User: A serine on a helix of the target pairs its backbone with an antibody loop. The target is Cas2, a bacterial CRISPR-associated endoribonuclease.

Target sequence: MMFVLVAYDISDTSRRNRVAKILSSCGERVNFSVFECEFKKAEIFRKLKRELKGAIRPKEDHVRYYPICRKCRNKISVQGYGGTTGHETVRFA

Starting antibody Fv: VH: QVQLQQSGAEVMKPGASVKISCKGTGYTFTDFNMEWVKQRPGHGLERIGEIDLENGKANYNEKFRGKATFTADKSSKTAYMQLSSLTSEDSAVYYCARADRYINALVYWGQGTSVTVSS VL: DVLMTQTPLSLPVSLGDQASISCRSSQSLKNTYGYILLEWYLQKPGQSPKLLIYKVSKRLSGVPDRFSGSGSGTDFTLKISRVEAEDLGVYYCFQDQETPPTFGGGTKLEIK

Backbone model:
């Protein structure tokens, strides 16, 4: 199991939407351009990096990958809305 | 609380154009794309496309290219969809919708705008 | 385009029954990275659609646990373990894996 934070800066709407769609299939969006992704094998993470490389324009776009160790993952803190639920608003049902 | 409020029902003649509004409140309007969905009676739901409210760029399902045009007014927090050259096939309920920040699926929907095209 | 075919078109039930709704995609929705972007919506009469399930099996907060989603590849299922009156309406599956995103044709859950 690999846990990877993926952050991107992509101004073109079409490329940004494609990157966000790919990353939505990898994990949870935790900020506008930040996903927390979990991979069963390093091979799957390498495949993601190859796909994202093909989806961006390197001269205009930026993607960073932050592998996070298991111990460090357990220490992640959240302040503000979105707490442990991952939703924008408090749920009442 | 996120709310999407749409304009009222429209009755139109064939060949006319109509402009539907969707006002987004309870969040930073330009932080999210606005998506549009068509529902014809008996035909279910069809996604028309989306507009990036920060830069105004739209992406359309090819089926609706030339039929639908998305615009927005940031100061009034209102997105618009214009339907041109109306036919009876454009008679439908139209929804605006917004994805949830974290789930990235359509959690927030407008109440729908009925468009009726009659001769 | 990926065609999403739902069966049955109409599902008459008695309150308390189990209901099962099928959604089949015209091409495999592969879980290459661990998730499939497949969603279920309920539209009650006179209302906008409401999201129930995302990523095949994840319930939106507030959705009762009698709703469960499953599936992979081309075959996806929504199950309701004990149908209640508030569950009646039209159910749509939706794929956001391939462009353009597409809805299924709908399944009407109604009382016998």
């Amino acid at each position: 199991m690999m846990f990877v934070l993926v952050a991107y800066d992509i101004s073109d709407t079409s490329r940004r939407n494609r990157v966000a769609k790919i990353l939505s299939s990898c994990g949870e969006r935790v900020n506008f351009s930040v996903f927390e992704c979990e991979f069963k094998k390093a091979e799957i993470f390498r495949k993601l990096k190859r796909e994202l490389k093909g989806a961006i324009r390197p001269k205009e776009d930026h993607v960073r990958y932050y592998p996070i160790c298991r111990k460090c993952r357990n220490k992640i803190s959240v302040q503000g809305y979105g707490g442990t639920t991952g939703h924008e608003t408090v749920r009442f049902a | 609380q996120v709310q999407l409020q749409q304009s009222g029902a429209e009755v139109m003649k064939p060949g006319a154009s109509v402009k539907i509004s969707c006002k987004g409140t309870g969040y930073t309007f330009t932080d999210f794309n606005m998506e549009w969905v068509k529902q014809r009676p008996g035909h279910g739901l069809e996604r028309i496309g989306e507009i990036d409210l920060e830069n105004g760029k739209a992406n359309y399902n090819e089926k609706f290219r030339g039929k639908a045009t998305f615009t927005a007014d940031k100061s009034s927090k209102t997105a618009y969809m214009q339907l041109s050259s109306l036919t009876s096939e454009d008679s439908a309920v139209y929804y605006c919708a917004r994805a949830d920040r974290y789930i990235n699926a359509l959690v927030y929907w407008g109440q729908g705008t009925s468009v009726t095209v009659s001769s | 385009d990926v065609l999403m075919t739902q069966t049955p078109l109409s599902l008459p039930v008695s309150l308390g029954d189990q209901a099962s709704i099928s959604c089949r995609s015209s091409q495999s929705l592969k879980n290459t990275y661990g998730y499939i972007l497949l969603e279920w919506y309920l539209q009650k009469p006179g209302q906008s659609p409401k999201l129930l399930i995302y990523k095949v099996s994840k319930r939106l907060s507030g959705v009762p646990d009698r709703f469960s989603g499953s599936g992979s590849g081309t075959d996806f299922t929504l199950k309701i373990s004990r149908v209640e009156a508030e569950d009646l309406g039209v159910y749509y599956c939706f794929q956001d894996q391939e462009t353009p995103p597409t809805f299924g044709g709908g399944t009407k859950l109604e009382i016998k």

How does the antibody sit?

Advisor: Light-chain Tyr35 pairs with that serine, target Ser25, while light-chain Tyr33 lies against target Cys26, Ile44 and Leu48. Heavy-chain CDR3 reaches target Arg29, Phe32 and Tyr81. Numbering runs sequentially along each chain. All structures and binding outcomes here are model predictions, not measurements.

User: The first trial is light-chain Gly34Lys, in CDR1. What happens?

Advisor: Computed binding goes up. Glycine only grazes target Ser25, whereas lysine pairs backbones with it and forms a salt bridge with target Glu38. Reaching that acid probably helps. This design becomes the template, the running best on which the next swaps are made.

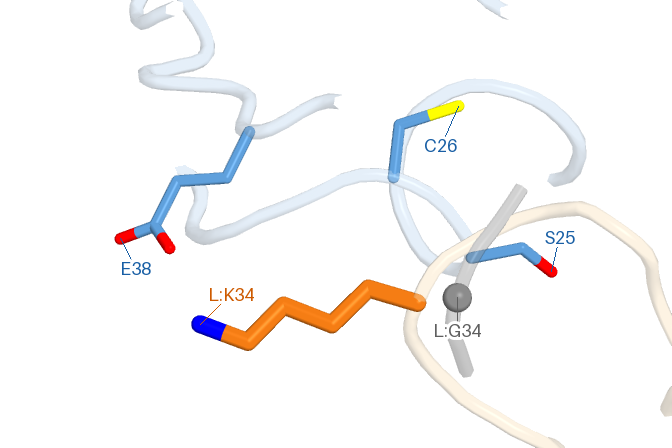
Light-chain Gly34Lys near target Ser25, Cys26 and Glu38, with the old side chain gray, the new one orange and target residues blue. In every panel, a dashed line is a polar contact in that particular model; a bond that most other predictions lack is treated as absent in the text.

User: What about heavy-chain Arg101Glu, in CDR3?

Advisor: Predicted binding is reduced. Arginine rests against target Phe32, Tyr81 and Glu88, with a backbone hydrogen bond to Glu88. Glutamate only brushes target Arg29 and Phe32, and the antibody shifts. Lost packing is a plausible cause in this pose. The template stays.

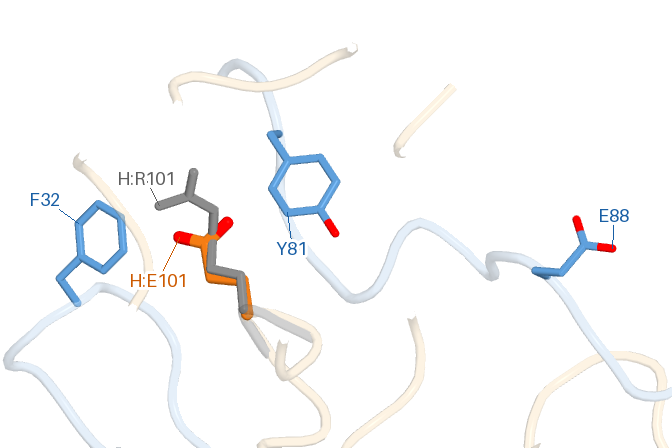
Heavy-chain Arg101Glu with target Phe32, Tyr81 and Glu88.

User: And light-chain Ser61Leu, in CDR2?

Advisor: Predicted binding is essentially unchanged. Serine hardly reaches target Phe92, and leucine finds no lasting contact, so the swap is not kept.

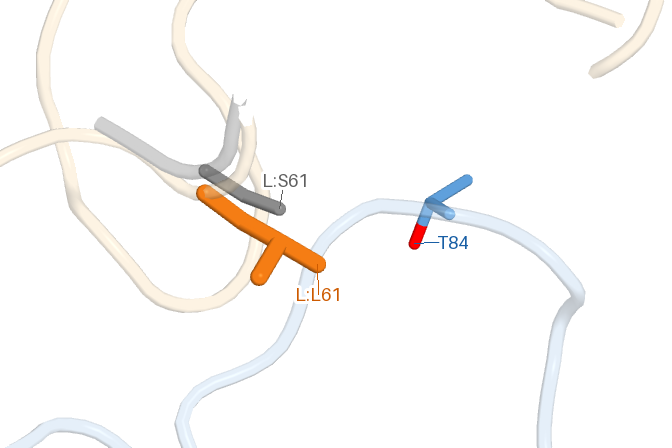
Light-chain Ser61Leu near target Thr84.

User: How does heavy-chain Tyr102Arg + light-chain Tyr35Asn + light-chain Leu60Met fare?

Advisor: It is predicted to bind more weakly. Heavy-chain Arg102 keeps the tyrosine's contact with target Tyr81 but loses target Val30. Light-chain Asn35 still pairs with target Ser25 and hydrogen-bonds to nearby backbone, but gives up the bond to target Glu28. Light-chain position 60 has no stable contact either way. The pose moves, and either lost ring could be responsible. The template stands.

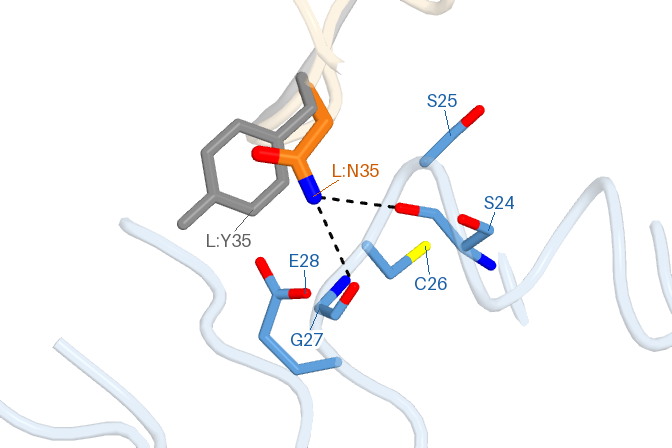
Light-chain Tyr35Asn beside target Ser24 through Glu28.

User: What comes of light-chain Tyr33Phe + Tyr35His + Lys55His?

Advisor: Computed binding goes down sharply, and the antibody cannot be placed reliably. In the template, light-chain Tyr33 hydrogen-bonds to target Glu51, while light-chain Tyr35 and Lys55 both engage target Glu28. Phenylalanine lacks the hydroxyl, and histidine is shorter and mostly uncharged, so those links may fail together. None is kept.

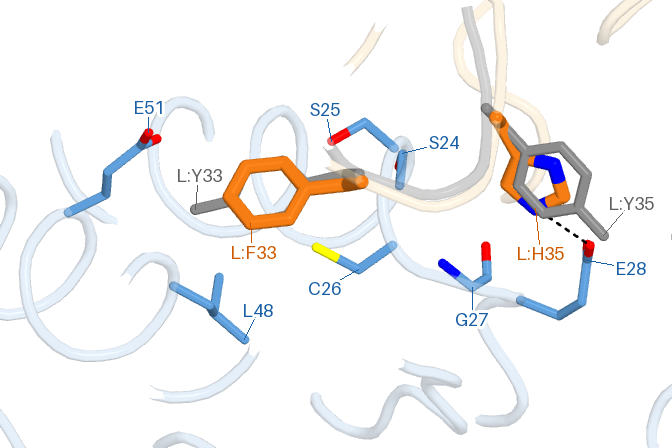
Light-chain Tyr33Phe + Tyr35His with target Ser25, Glu28, Leu48 and Glu51.

User: And heavy-chain Arg101Asn + Tyr102Thr with light-chain Tyr33Val + Ser61Met?

Advisor: Predicted binding is greatly reduced, with no trustworthy pose. Smaller side chains replace the heavy-chain pair covering target Val30, Phe32 and Tyr81, and the light-chain ring against target Phe39, Ile44 and Leu48. Stripping both patches may be too much, though no single swap can be blamed. The template remains.

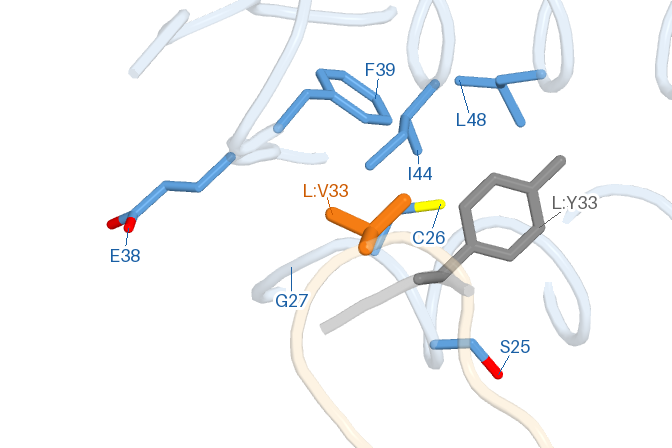
Light-chain Tyr33Val, laid onto the template's pose, near target Phe39, Ile44 and Leu48.

User: What about heavy-chain Asp52Trp + Arg98Asn + Arg101Leu with light-chain Tyr33Ser?

Advisor: This is predicted to bind far more weakly, and its placement is uncertain. The swaps remove the charges behind two salt bridges, heavy-chain Asp52 to target Arg16 and heavy-chain Arg98 to target Glu88. Light-chain Ser33 is also probably too small to cover the tyrosine's hydrophobic patch. These possible causes cannot be separated, and all the swaps are dropped.

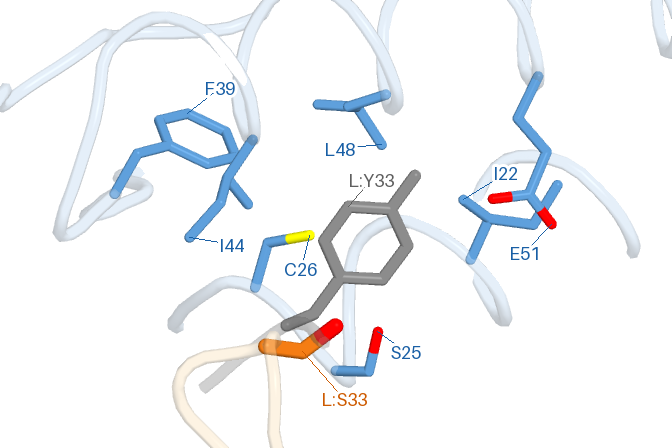
Light-chain Tyr33Ser with target Cys26, Phe39, Ile44, Leu48 and Glu51.

User: How does light-chain Tyr35Met do alone?

Advisor: Computed binding goes down steeply, leaving no dependable pose. Tyrosine lies over target Ser25 and Gly27 and hydrogen-bonds to target Glu28. Flexible methionine offers neither a flat ring nor a hydroxyl, and since asparagine and histidine also appear in weaker designs, the site may need both features. Tyrosine stays.

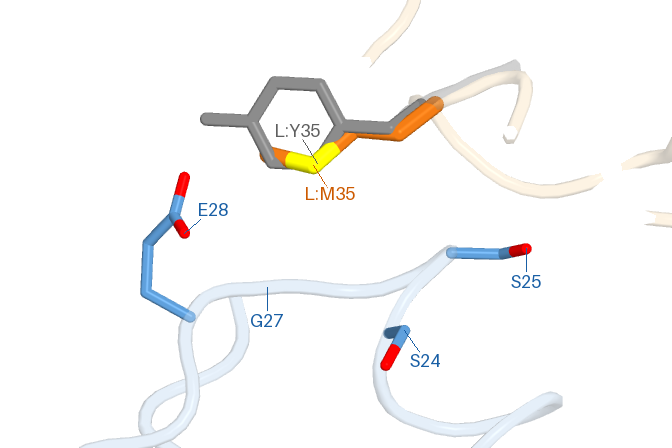
Light-chain Tyr35Met with target Ser24, Ser25, Gly27 and Glu28.

User: And heavy-chain Arg101Phe?

Advisor: Predicted binding is about the same. In a shifted pose, phenylalanine keeps arginine's contacts with target Phe32 and Glu88, trading target Tyr81 for Arg29. Positive charge therefore seems dispensable here. The template keeps arginine.

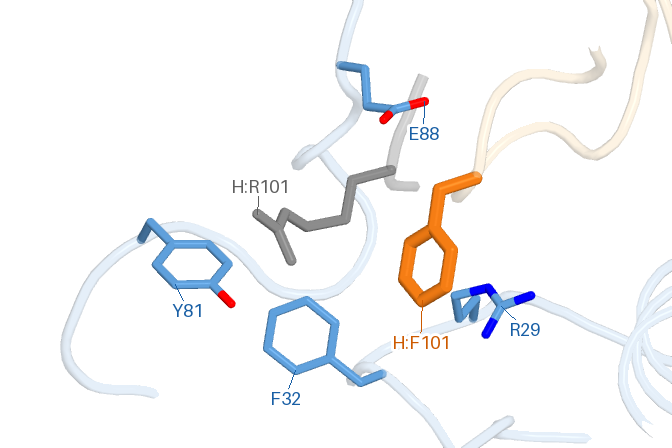
Heavy-chain Arg101Phe among target Arg29, Phe32, Tyr81 and Glu88.

User: What follows from heavy-chain Tyr102Trp + Ile103Val with light-chain Leu37Phe + Asp96Arg?

Advisor: Predicted binding is improved. Heavy-chain Trp102 adds target Arg29, Asn31 and Phe32 to the tyrosine's Val30 and Tyr81, while heavy-chain position 103 still makes no lasting contact. Light-chain Phe37 covers target Ser25 as well as Ser24. Light-chain Arg96, in CDR3, replaces a salt bridge to target Lys21 with a close like charge. The pose shifts, and broader aromatic packing may outweigh that repulsion, but the credit belongs to the set. This becomes the template.

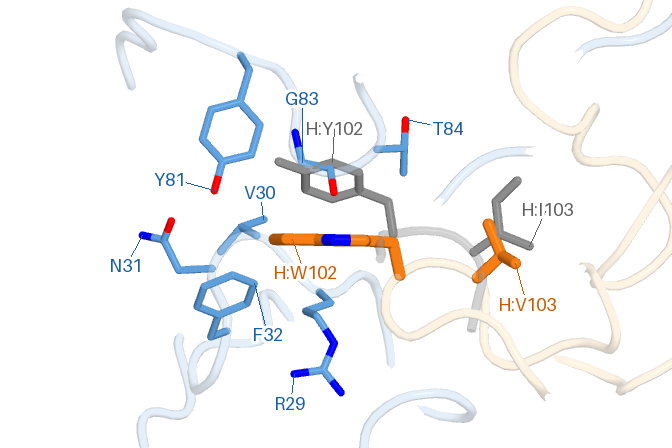
Heavy-chain Tyr102Trp + Ile103Val near target Arg29 through Phe32 and Tyr81.

User: What about light-chain Phe37Gln + Lys58Arg + Arg96Asp?

Advisor: Computed binding goes down a long way. Light-chain Asp96 restores the salt bridge to target Lys21, and light-chain Arg58 keeps the one to target Glu28. Light-chain Gln37 hydrogen-bonds to target Ser24 and Ser25, where the ring lay. Losing that ring may matter, but the pose also moves, and these favorable-looking contacts do not explain the drop. The template holds.

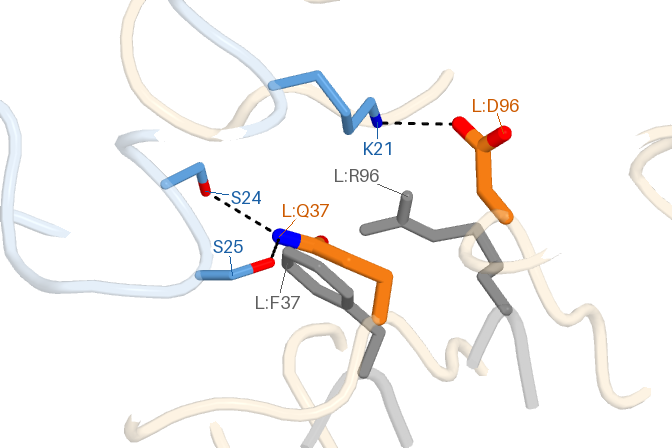
Light-chain Phe37Gln + Arg96Asp with target Lys21, Ser24 and Ser25.

User: And heavy-chain Glu54Asp with light-chain Asn31Met + Ser61Gly?

Advisor: The design is predicted to bind more tightly. Heavy-chain Asp54, in CDR2, adds a hydrogen bond to target Thr13, which glutamate merely rests against. Light-chain Met31 loses a faint touch on target Ser25, and light-chain Gly61 loosens contact with target Thr89. The new bond might contribute, but no swap is isolated. All three enter the template.

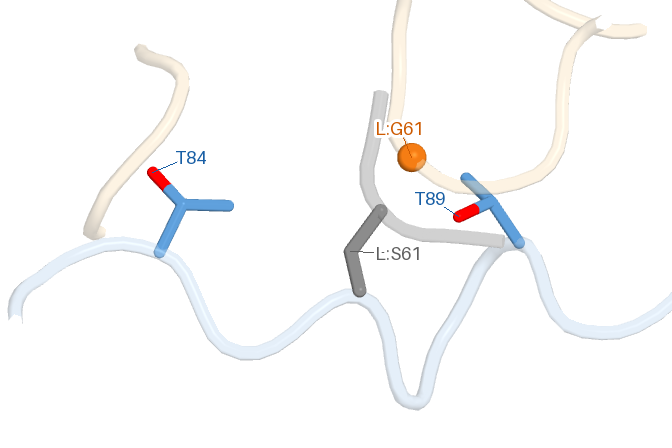
Light-chain Ser61Gly near target Thr84 and Thr89.

User: What does heavy-chain Ala99Ile do, in CDR3?

Advisor: Computed binding goes up, although neither residue holds a contact with the target. Elsewhere, heavy-chain Thr30 and Asp31 gain backbone hydrogen bonds with target Thr13 and Arg16 respectively, while heavy-chain Asp54 lets go of Thr13. The bulkier side chain may reshape the loops indirectly. It joins the template.

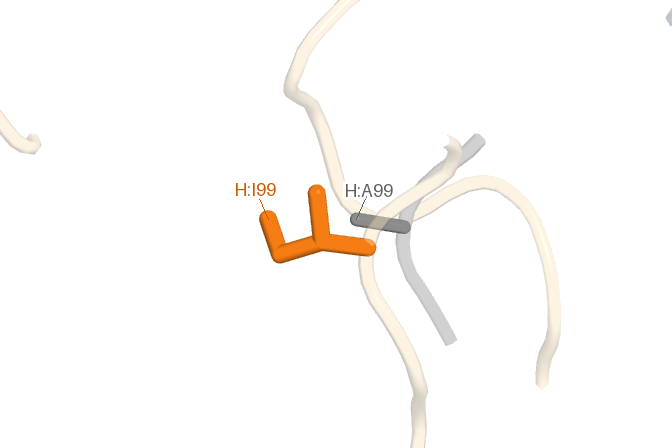
Heavy-chain Ala99Ile, with no target residue close enough to draw.

User: And light-chain Phe37Leu?

Advisor: Predicted binding is reduced. Phenylalanine now spans target Lys21, Ser24 and Ser25, whereas leucine misses Ser24. Together with the glutamine trial, this suggests that a broad ring suits this helix face. Phenylalanine is retained.

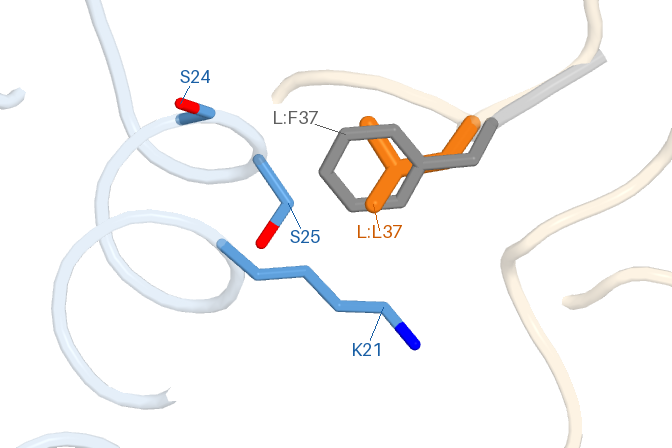
Light-chain Phe37Leu against target Lys21, Ser24 and Ser25.

User: How about heavy-chain Leu53Pro + Arg101Glu with light-chain Gly61Ser?

Advisor: Computed binding barely moves. Heavy-chain position 53 has no stable contact, and light-chain Ser61 keeps glycine's backbone pairing with target Phe92. Heavy-chain Glu101 loses target Phe32 but keeps the backbone bond to target Arg29 and removes a like-charge pairing with it. That trade may explain why glutamate is tolerated here, unlike earlier, though the companion swaps could contribute. The template is unchanged.

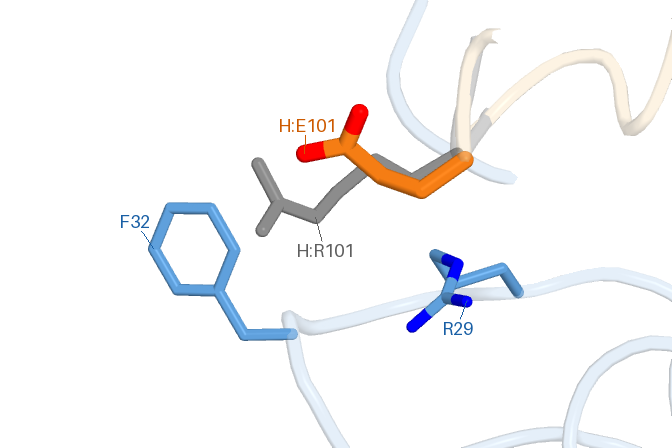
Heavy-chain Arg101Glu with target Arg29 and Phe32.

User: Which design is best overall?

Advisor: The template from the heavy-chain Ala99Ile trial, predicted to bind far more tightly than the start, with a confidently modelled interface. It carries heavy-chain Glu54Asp + Ala99Ile + Tyr102Trp + Ile103Val and light-chain Asn31Met + Gly34Lys + Leu37Phe + Ser61Gly + Asp96Arg.

Final sequence: VH: QVQLQQSGAEVMKPGASVKISCKGTGYTFTDFNMEWVKQRPGHGLERIGEIDLDNGKANYNEKFRGKATFTADKSSKTAYMQLSSLTSEDSAVYYCARIDRWVNALVYWGQGTSVTVSS VL: DVLMTQTPLSLPVSLGDQASISCRSSQSLKMTYKYIFLEWYLQKPGQSPKLLIYKVSKRLGGVPDRFSGSGSGTDFTLKISRVEAEDLGVYYCFQRQETPPTFGGGTKLEIK

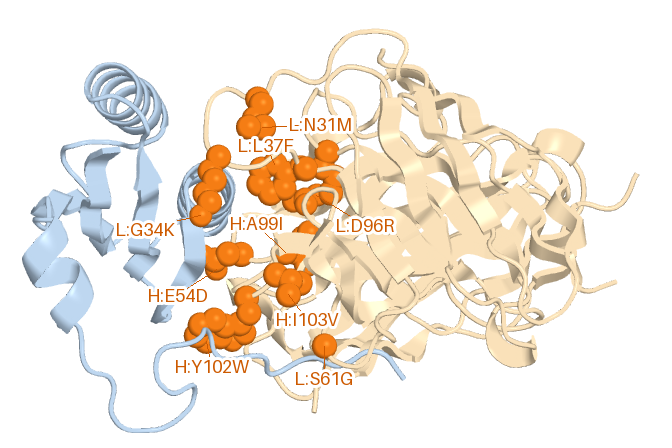
The final complex, target pale blue and antibody pale orange, with side chains that differ from the start as orange spheres.

User: What does this target want from a binder?

Advisor: The predictions favor light-chain CDR1 fitted around target Ser25. Single swaps support light-chain Lys34 reaching target Glu38, light-chain Tyr35 bonding to target Glu28, and light-chain Phe37 covering the helix. Light-chain Tyr33 against target Ile44 and Leu48, and heavy-chain Trp102 across target Arg29 to Phe32, also look valuable, though they change only in combinations.

Heavy-chain position 99 favors isoleucine over alanine despite lacking contact. Light-chain position 61 is tolerant, and heavy-chain position 101 accepts arginine or phenylalanine, with glutamate depending on context. Above all, the predictions argue against shrinking the interface's aromatic side chains, or counting on a restored salt bridge to make up for a lost ring.